Shaping a nanobody against dihydrofolate reductase

The target is a bacterial dihydrofolate reductase: MLSIIVAFDQNRLIGKDNKMPWHFKEDLRYFKEVTIGHKVVMGRKTFESIVSYIGGPLPERDNIVLSRNLFPNDEVESFKSIDDFLNVYKDHDEEVFIIGGKTIYEQLLPFAKRLYITHIEQEYEGDTYFPNVNYDQYIKLNERQSGVLRFCVYERRIKDEQ

The starting binder is a nanobody: QVQLVESGGGVVQPGRSLRLSCAASGFTISDYLMGWYRQAPGKQRELVASIEAKGGKKNYADSVKGRFTISRDNSKNTMYLQMNSLKPEDTAVYYCARIDELRALSGGGPDYWGQGTQVTVSS

At the outset, the binder's framework and CDR2 rest against the target stretch from Tyr53 to Glu60, while CDR3 reaches toward a hydrophobic pocket lined by target Met20, Leu28, Phe31 and Ile50. Residues are numbered sequentially along each chain, not by an antibody scheme. Every structure and every verdict on binding here comes from computation, not measurement. Each trial alters the running best, initially the starting design.

1. Could you say whether Lys54Asn, Asn59His and Ile99Phe together favour binding? No, they are predicted to be strongly unfavourable. In CDR2, Asn54 gives up the lysine's salt bridge to target Glu60, and binder Lys57 loses its own to target Glu75. His59 adds contact with target Gly56, and Phe99 in CDR3 with target Tyr53. The lost charge pairs may outweigh these additions, but no single substitution can be blamed.

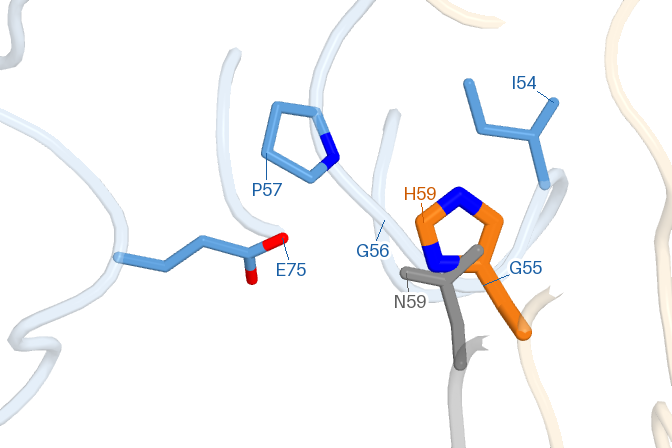
Asn59His near target Ile54, Gly55 and Gly56, with the old side chain gray, the new one orange and target residues blue. Here and below, any dashes link polar atoms that lie close in one sampled model; the description keeps to bonds found in a majority of the models.

2. Would Ser50Glu with Ile99Leu be a gain or a loss for binding? A large predicted loss, so the starting design stays. Ser50 in CDR2 hydrogen-bonds to the backbone of target Ile54, and binder Ile99 leans on that same residue. The variant cannot be placed reliably, leaving its contacts unknown. Perhaps a long, charged glutamate fits poorly where serine sits so close to the target.

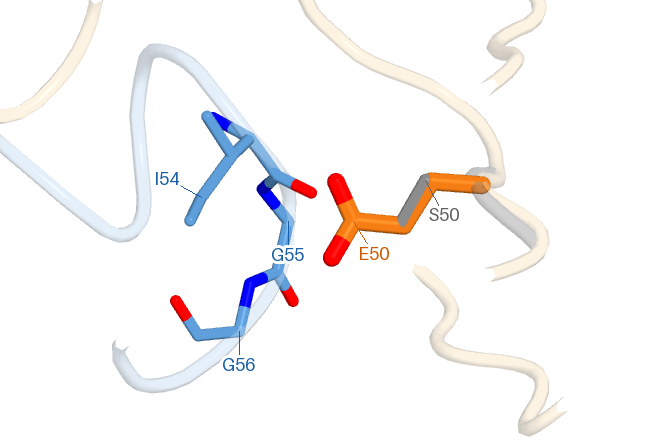
Ser50Glu, laid onto the earlier design's pose, beside target Ile54, Gly55 and Gly56.

3. Does the Glu52Ser variant lose affinity? No, its predicted affinity rises greatly, and it becomes the running best. Either residue at this CDR2 position touches target Pro59. Elsewhere, the backbone of binder Asp31 gains a hydrogen bond to target Lys32, while binder Lys54 loses its salt bridge. The contacts alone hardly explain the gain; a small neutral side chain may suit a spot beside proline and near acidic target Glu60.

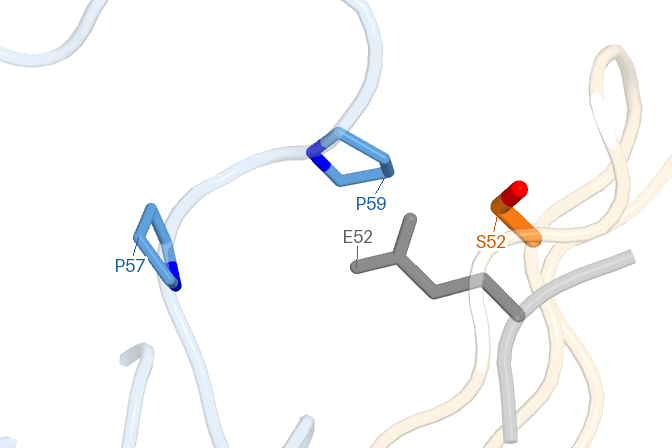
Glu52Ser with target Pro57 and Pro59.

4. Do Ala104Val and Gly108Asn reduce binding? No, they are predicted to increase it, and both CDR3 substitutions are carried forward. Val104 keeps alanine's backbone hydrogen bond to target Ser49 and its contact with Tyr53. Where Gly108 only grazes target Tyr53, Asn108 lies against target Lys19 and Met20 and hydrogen-bonds to the Met20 backbone, a bond binder Ser106 gives up. The new anchor may help, though so may the larger valine.

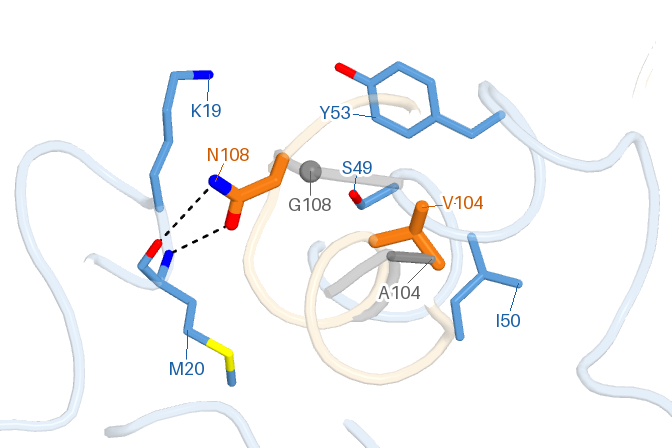
Ala104Val and Gly108Asn among target Lys19, Met20, Ser49, Ile50 and Tyr53.

5. How would you rate Lys54Arg, Leu102Tyr and Leu105Val for affinity: positive, negative or null? Null, by prediction, so none is kept. Arg54 preserves the salt bridge to target Glu60, which Lys54 has regained in the running best. In CDR3, Tyr102 adds a hydrogen bond to the backbone of target Ala7 but leaves Asp27, and Val105 trades target Thr46 for Leu58. Both still meet target Phe31, so the hydrophobic core seems intact.

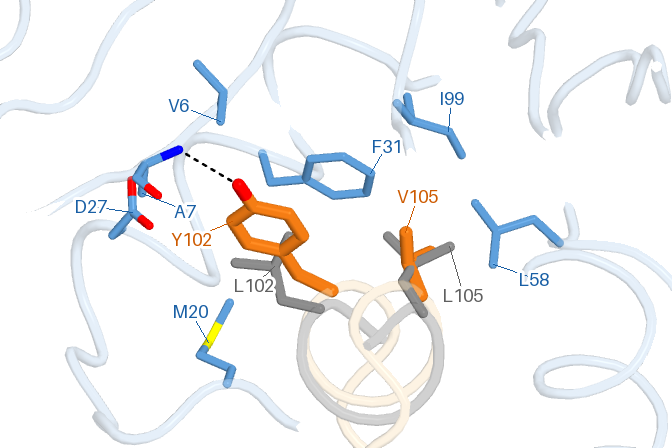
Leu102Tyr and Leu105Val with target Ala7, Met20, Asp27, Phe31 and Leu58.

6. Is the combination of Leu102Tyr, Leu105Val and Ser106Leu favourable for binding? It is computed to be neutral, and the running best stands. Tyr102 and Val105 again occupy the pocket around target Phe31. Leu106 stays against target Met20 but lacks serine's backbone hydrogen bond with Lys19. With binder Arg103 gaining contact with target Leu28 and binder Tyr32 losing it, the exchanges may simply cancel.

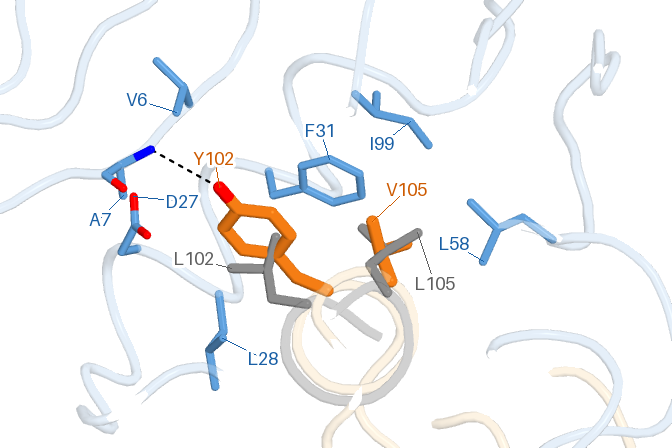
Leu105Val and Leu102Tyr with target Asp27, Leu28, Phe31, Leu58 and Ile99.

7. Would Lys54Arg with Gly55Asp bring a gain or a loss? A loss in predicted binding. Binder Gly55 in CDR2 has no lasting partner, whereas Asp55 puts a negative charge against target Glu60. Arg54 now only brushes that glutamate, and the salt bridge is gone. Repulsion between the acids is a plausible cause.

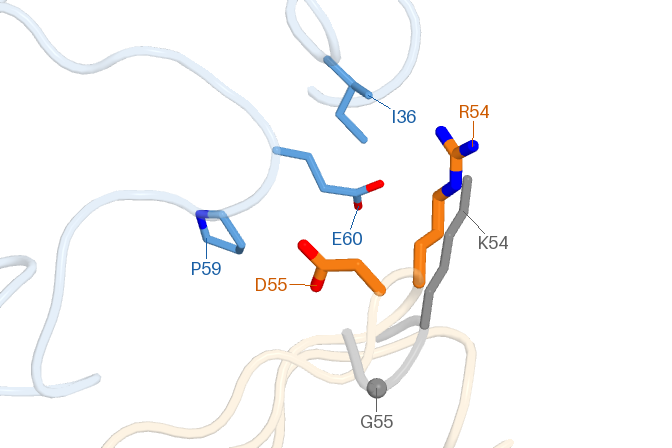
Lys54Arg and Gly55Asp near target Ile36, Pro59 and Glu60.

8. Does Lys54Arg alone cost affinity? No, predicted affinity is preserved, and without a gain the lysine stays. Arginine carries the same positive charge and makes the same salt bridge to target Glu60. This points to Gly55Asp, alone or in combination with the arginine, as the trouble in the previous trial.

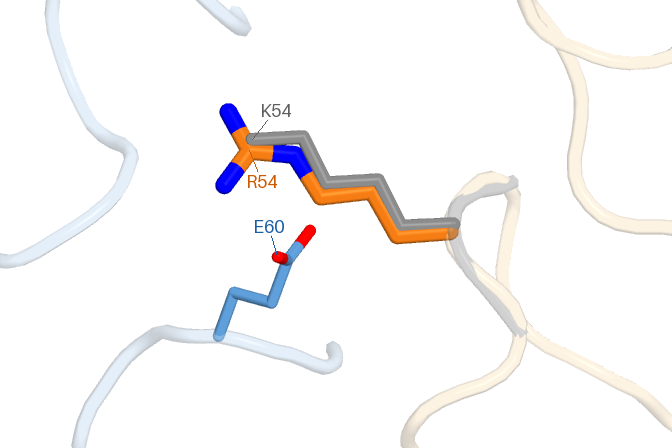
Lys54Arg beside target Glu60.

9. Does pairing Lys54Arg with Leu102Tyr reduce binding? No, modelled binding holds, leaving the running best unchanged. Arg54 pairs with target Glu60, and Tyr102 keeps leucine's contacts with target Met20, Asp27, Leu28 and Phe31 while hydrogen-bonding to the Ala7 backbone. Burying a hydroxyl costs it its bonds to water, so the new bond may only repay that cost.

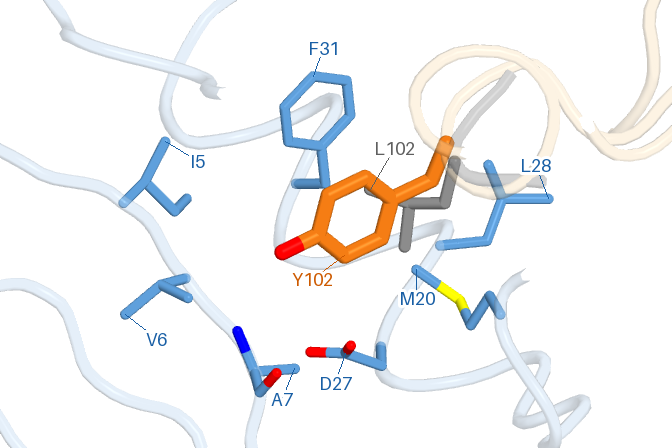
Leu102Tyr among target Ala7, Met20, Asp27, Leu28 and Phe31.

10. Is Pro110Gln positive, negative or null for affinity? Strongly negative, the prediction says. Both residues touch target Tyr53 from CDR3, but binder Leu33 and Lys57 lose contact with target Pro59, and binder Asn59 loses its hydrogen bond to the backbone of target Ile54. Proline restricts the backbone, so it may hold the loop in a shape on which more distant contacts depend.

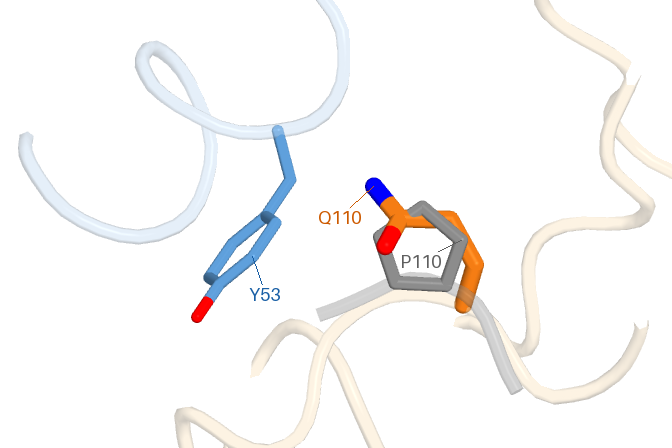
Pro110Gln beside target Tyr53.

11. Could you say whether Leu105Val, Ser106Leu and Asp111Leu favour binding? Yes, they are predicted to be favourable, and all three enter the running best. Val105 meets target Phe31, Ile50, Leu58 and Ile99, and Leu106 rests on target Met20. Later in CDR3, Leu111 replaces an acid against target His23. The first two substitutions are neutral alongside Leu102Tyr in trial 6, which hints that a nonpolar residue at 111 helps, although Asp111Leu is not tested alone.

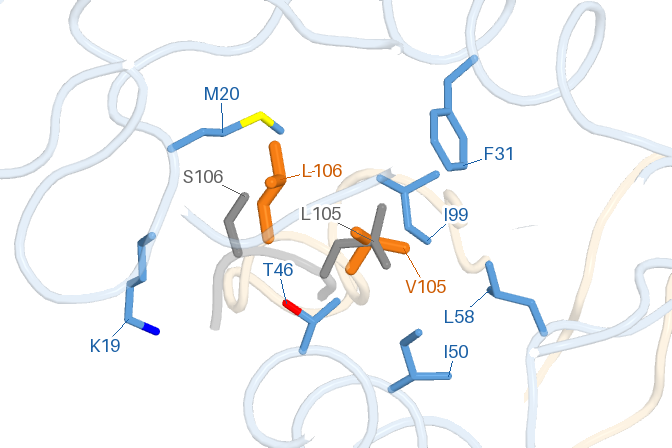
Leu105Val and Ser106Leu with target Lys19, Met20, Phe31, Ile50 and Leu58.

12. Would Gly107Trp be a gain or a loss? A large loss in computed binding. The backbone of Gly107 in CDR3 hydrogen-bonds to target Tyr53; tryptophan forfeits that bond and merely skims target Lys19. The binder settles differently, and its Leu47 and Ser50 lose packing against target Tyr53 and Ile54, respectively. This part of the loop probably needs glycine's small size or backbone freedom.

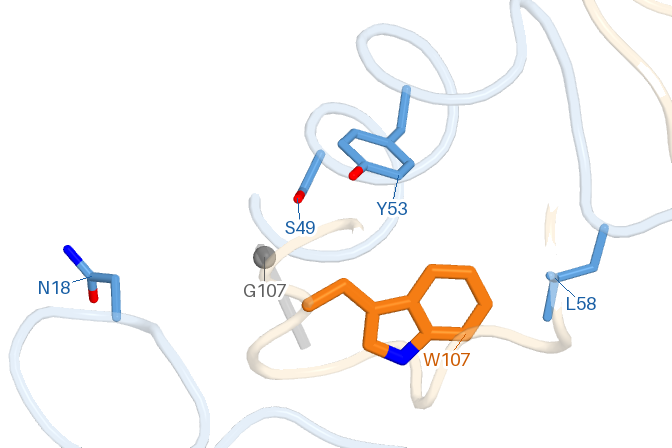
Gly107Trp with target Asn18, Ser49, Tyr53 and Leu58.

13. Does the variant with Asp31Gly, Asp100Thr and Leu102Gln lose affinity? Yes, predicted affinity falls steeply. Gly31 in CDR1 keeps the backbone hydrogen bond to target Lys32, and Thr100 in CDR3 still touches target Leu28. Gln102 even adds hydrogen bonds to target Asp27 and the Leu28 backbone, but it places a polar amide among target Met20, Leu28 and Phe31. That mismatch is a reasonable suspect, though the other substitutions may contribute.

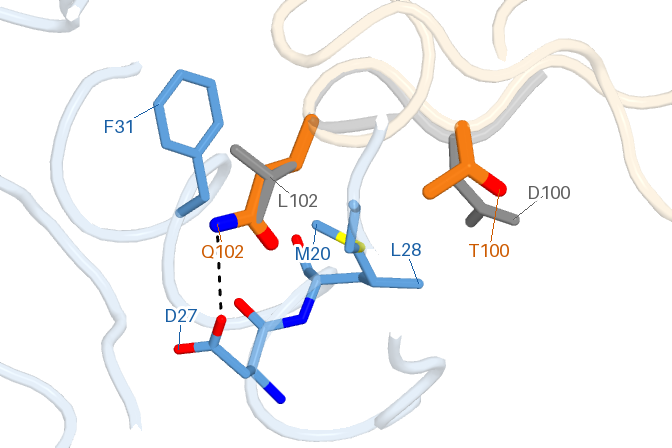
Leu102Gln and Asp100Thr among target Met20, Asp27, Leu28 and Phe31.

14. Does Gly107Gln reduce binding? Yes, it sharply reduces predicted binding. The backbone hydrogen bond to target Tyr53 disappears, and glutamine makes only glancing contact with target Lys19, Met20 and Pro21. The binder moves, shedding packing just as it does with tryptophan. Such different side chains giving the same result suggest that losing glycine is what matters.

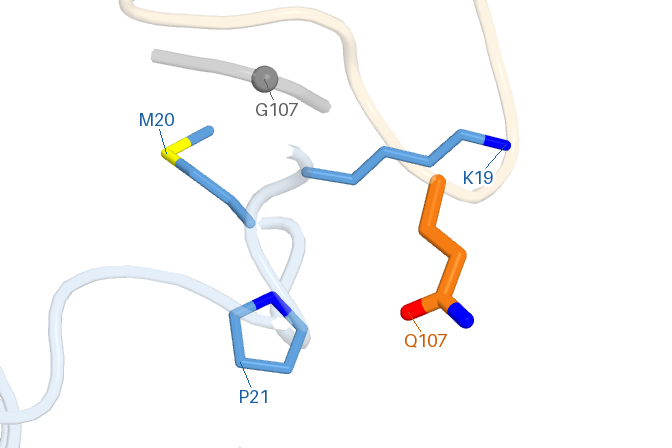
Gly107Gln near target Lys19, Met20 and Pro21, with the old binder laid onto the new pose.

15. How would you rate Ser50Phe with Gly109Trp for affinity? Strongly negative, as modelled. Phe50 touches target Ile54 and Pro59 but has no hydroxyl for serine's hydrogen bond to the Ile54 backbone. In CDR3, Trp109 presses on target Tyr53, which glycine scarcely reaches, while binder Pro110 loses that tyrosine and binder Leu111 loses target His23. Either bulky ring may displace better interactions than it supplies.

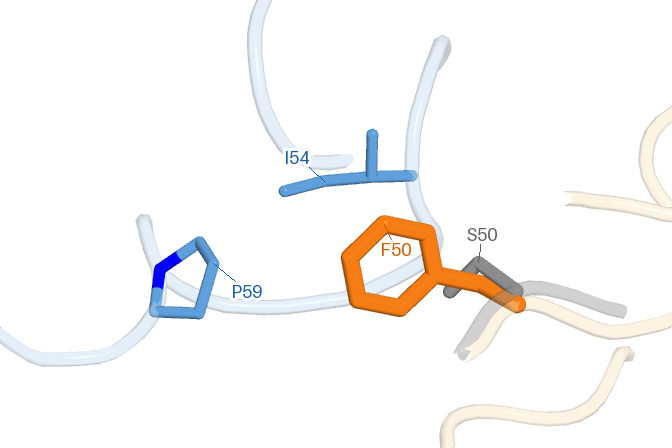
Ser50Phe with target Ile54 and Pro59.

16. Is Lys54Tyr a favourable change for binding? It is predicted to be neither favourable nor harmful, and lysine stays. In the running best, Lys54 touches target Glu60 and hydrogen-bonds to it through its own backbone, whereas Tyr54 finds no stable partner. Those contacts apparently contribute little in this design.

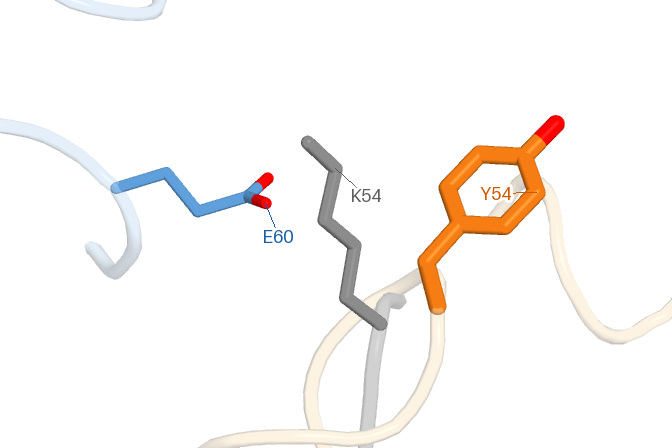
Lys54Tyr beside target Glu60.

17. Would Lys54Arg, Leu102Gly and Val104Ala add up to a gain or a loss? A large loss in expected binding. Arg54 forms a salt bridge with target Glu60, but Gly102 hardly reaches target Leu28 and Phe31, and Ala104 loses valine's hold on target Ser49, Ile50 and Tyr53. Since arginine is tolerated in trial 8 and earlier designs carry Ala104, emptying the pocket at 102 is the likeliest cause, though it is not isolated.

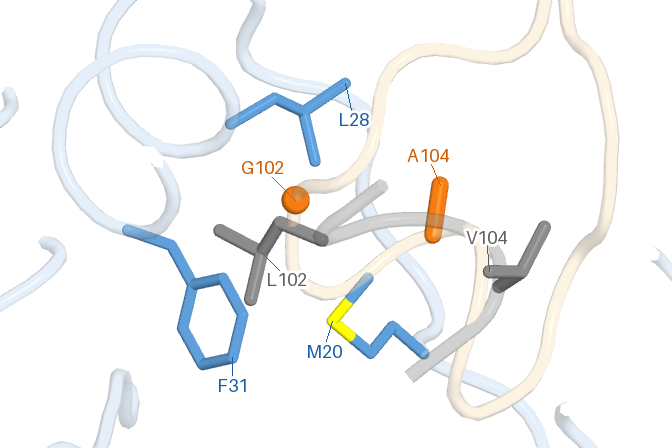
Val104Ala and Leu102Gly with target Met20, Leu28 and Phe31, the old binder laid onto the new pose.

18. Does the Leu111Val variant lose affinity? No, computed affinity is about the same, and leucine is retained. Valine touches target His23 just as leucine does, suggesting that this position accepts nonpolar side chains of somewhat different sizes.

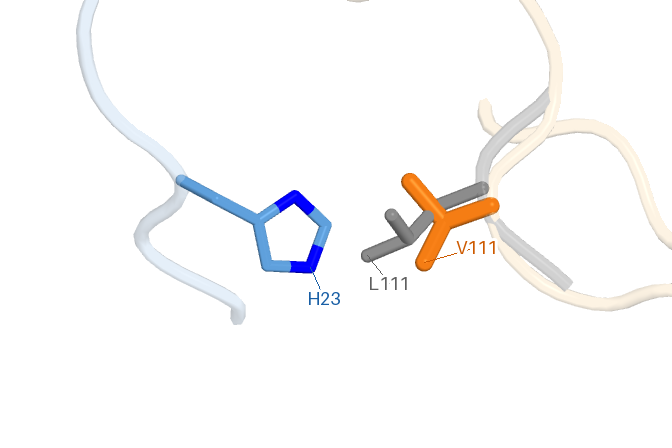
Leu111Val beside target His23.

The best design overall comes from trial 11 and is predicted to bind far better than the start. It carries Glu52Ser, Ala104Val, Leu105Val, Ser106Leu, Gly108Asn and Asp111Leu, and its interface is modelled with confidence.

Its sequence is: QVQLVESGGGVVQPGRSLRLSCAASGFTISDYLMGWYRQAPGKQRELVASISAKGGKKNYADSVKGRFTISRDNSKNTMYLQMNSLKPEDTAVYYCARIDELRVVLGNGPLYWGQGTQVTVSS

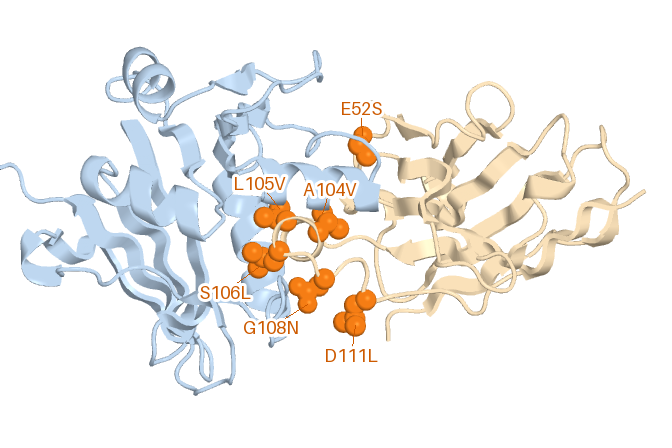
The whole final complex, with the target pale blue, the binder pale orange and side chains that differ from the start as orange spheres.

What, then, does this target want from a binder? The predictions favour a CDR3 that fills the pocket around target Phe31 with hydrophobic side chains: leucine or tyrosine at binder position 102, and leucine or valine at 105. Around that core, the best design sets Val104 against target Ile50 and Tyr53, Leu106 and Asn108 against target Met20, and Leu111 against target His23, where valine serves equally. Binder Gly107 and Pro110 are worth preserving, probably for the shape they give the loop.

Along target Tyr53 to Glu60, where the binder's framework Tyr37 and Leu47 also make contact, the predictions favour small polar residues in CDR2: serine at 50, bonded to the target backbone, and serine at 52. Binder position 54 is more forgiving, accepting lysine, arginine or tyrosine. The predictions argue against acids at binder positions 52 and 55 and, on the less certain evidence of combined substitutions, against bulk at 50 or 109 and glutamine or glycine at 102.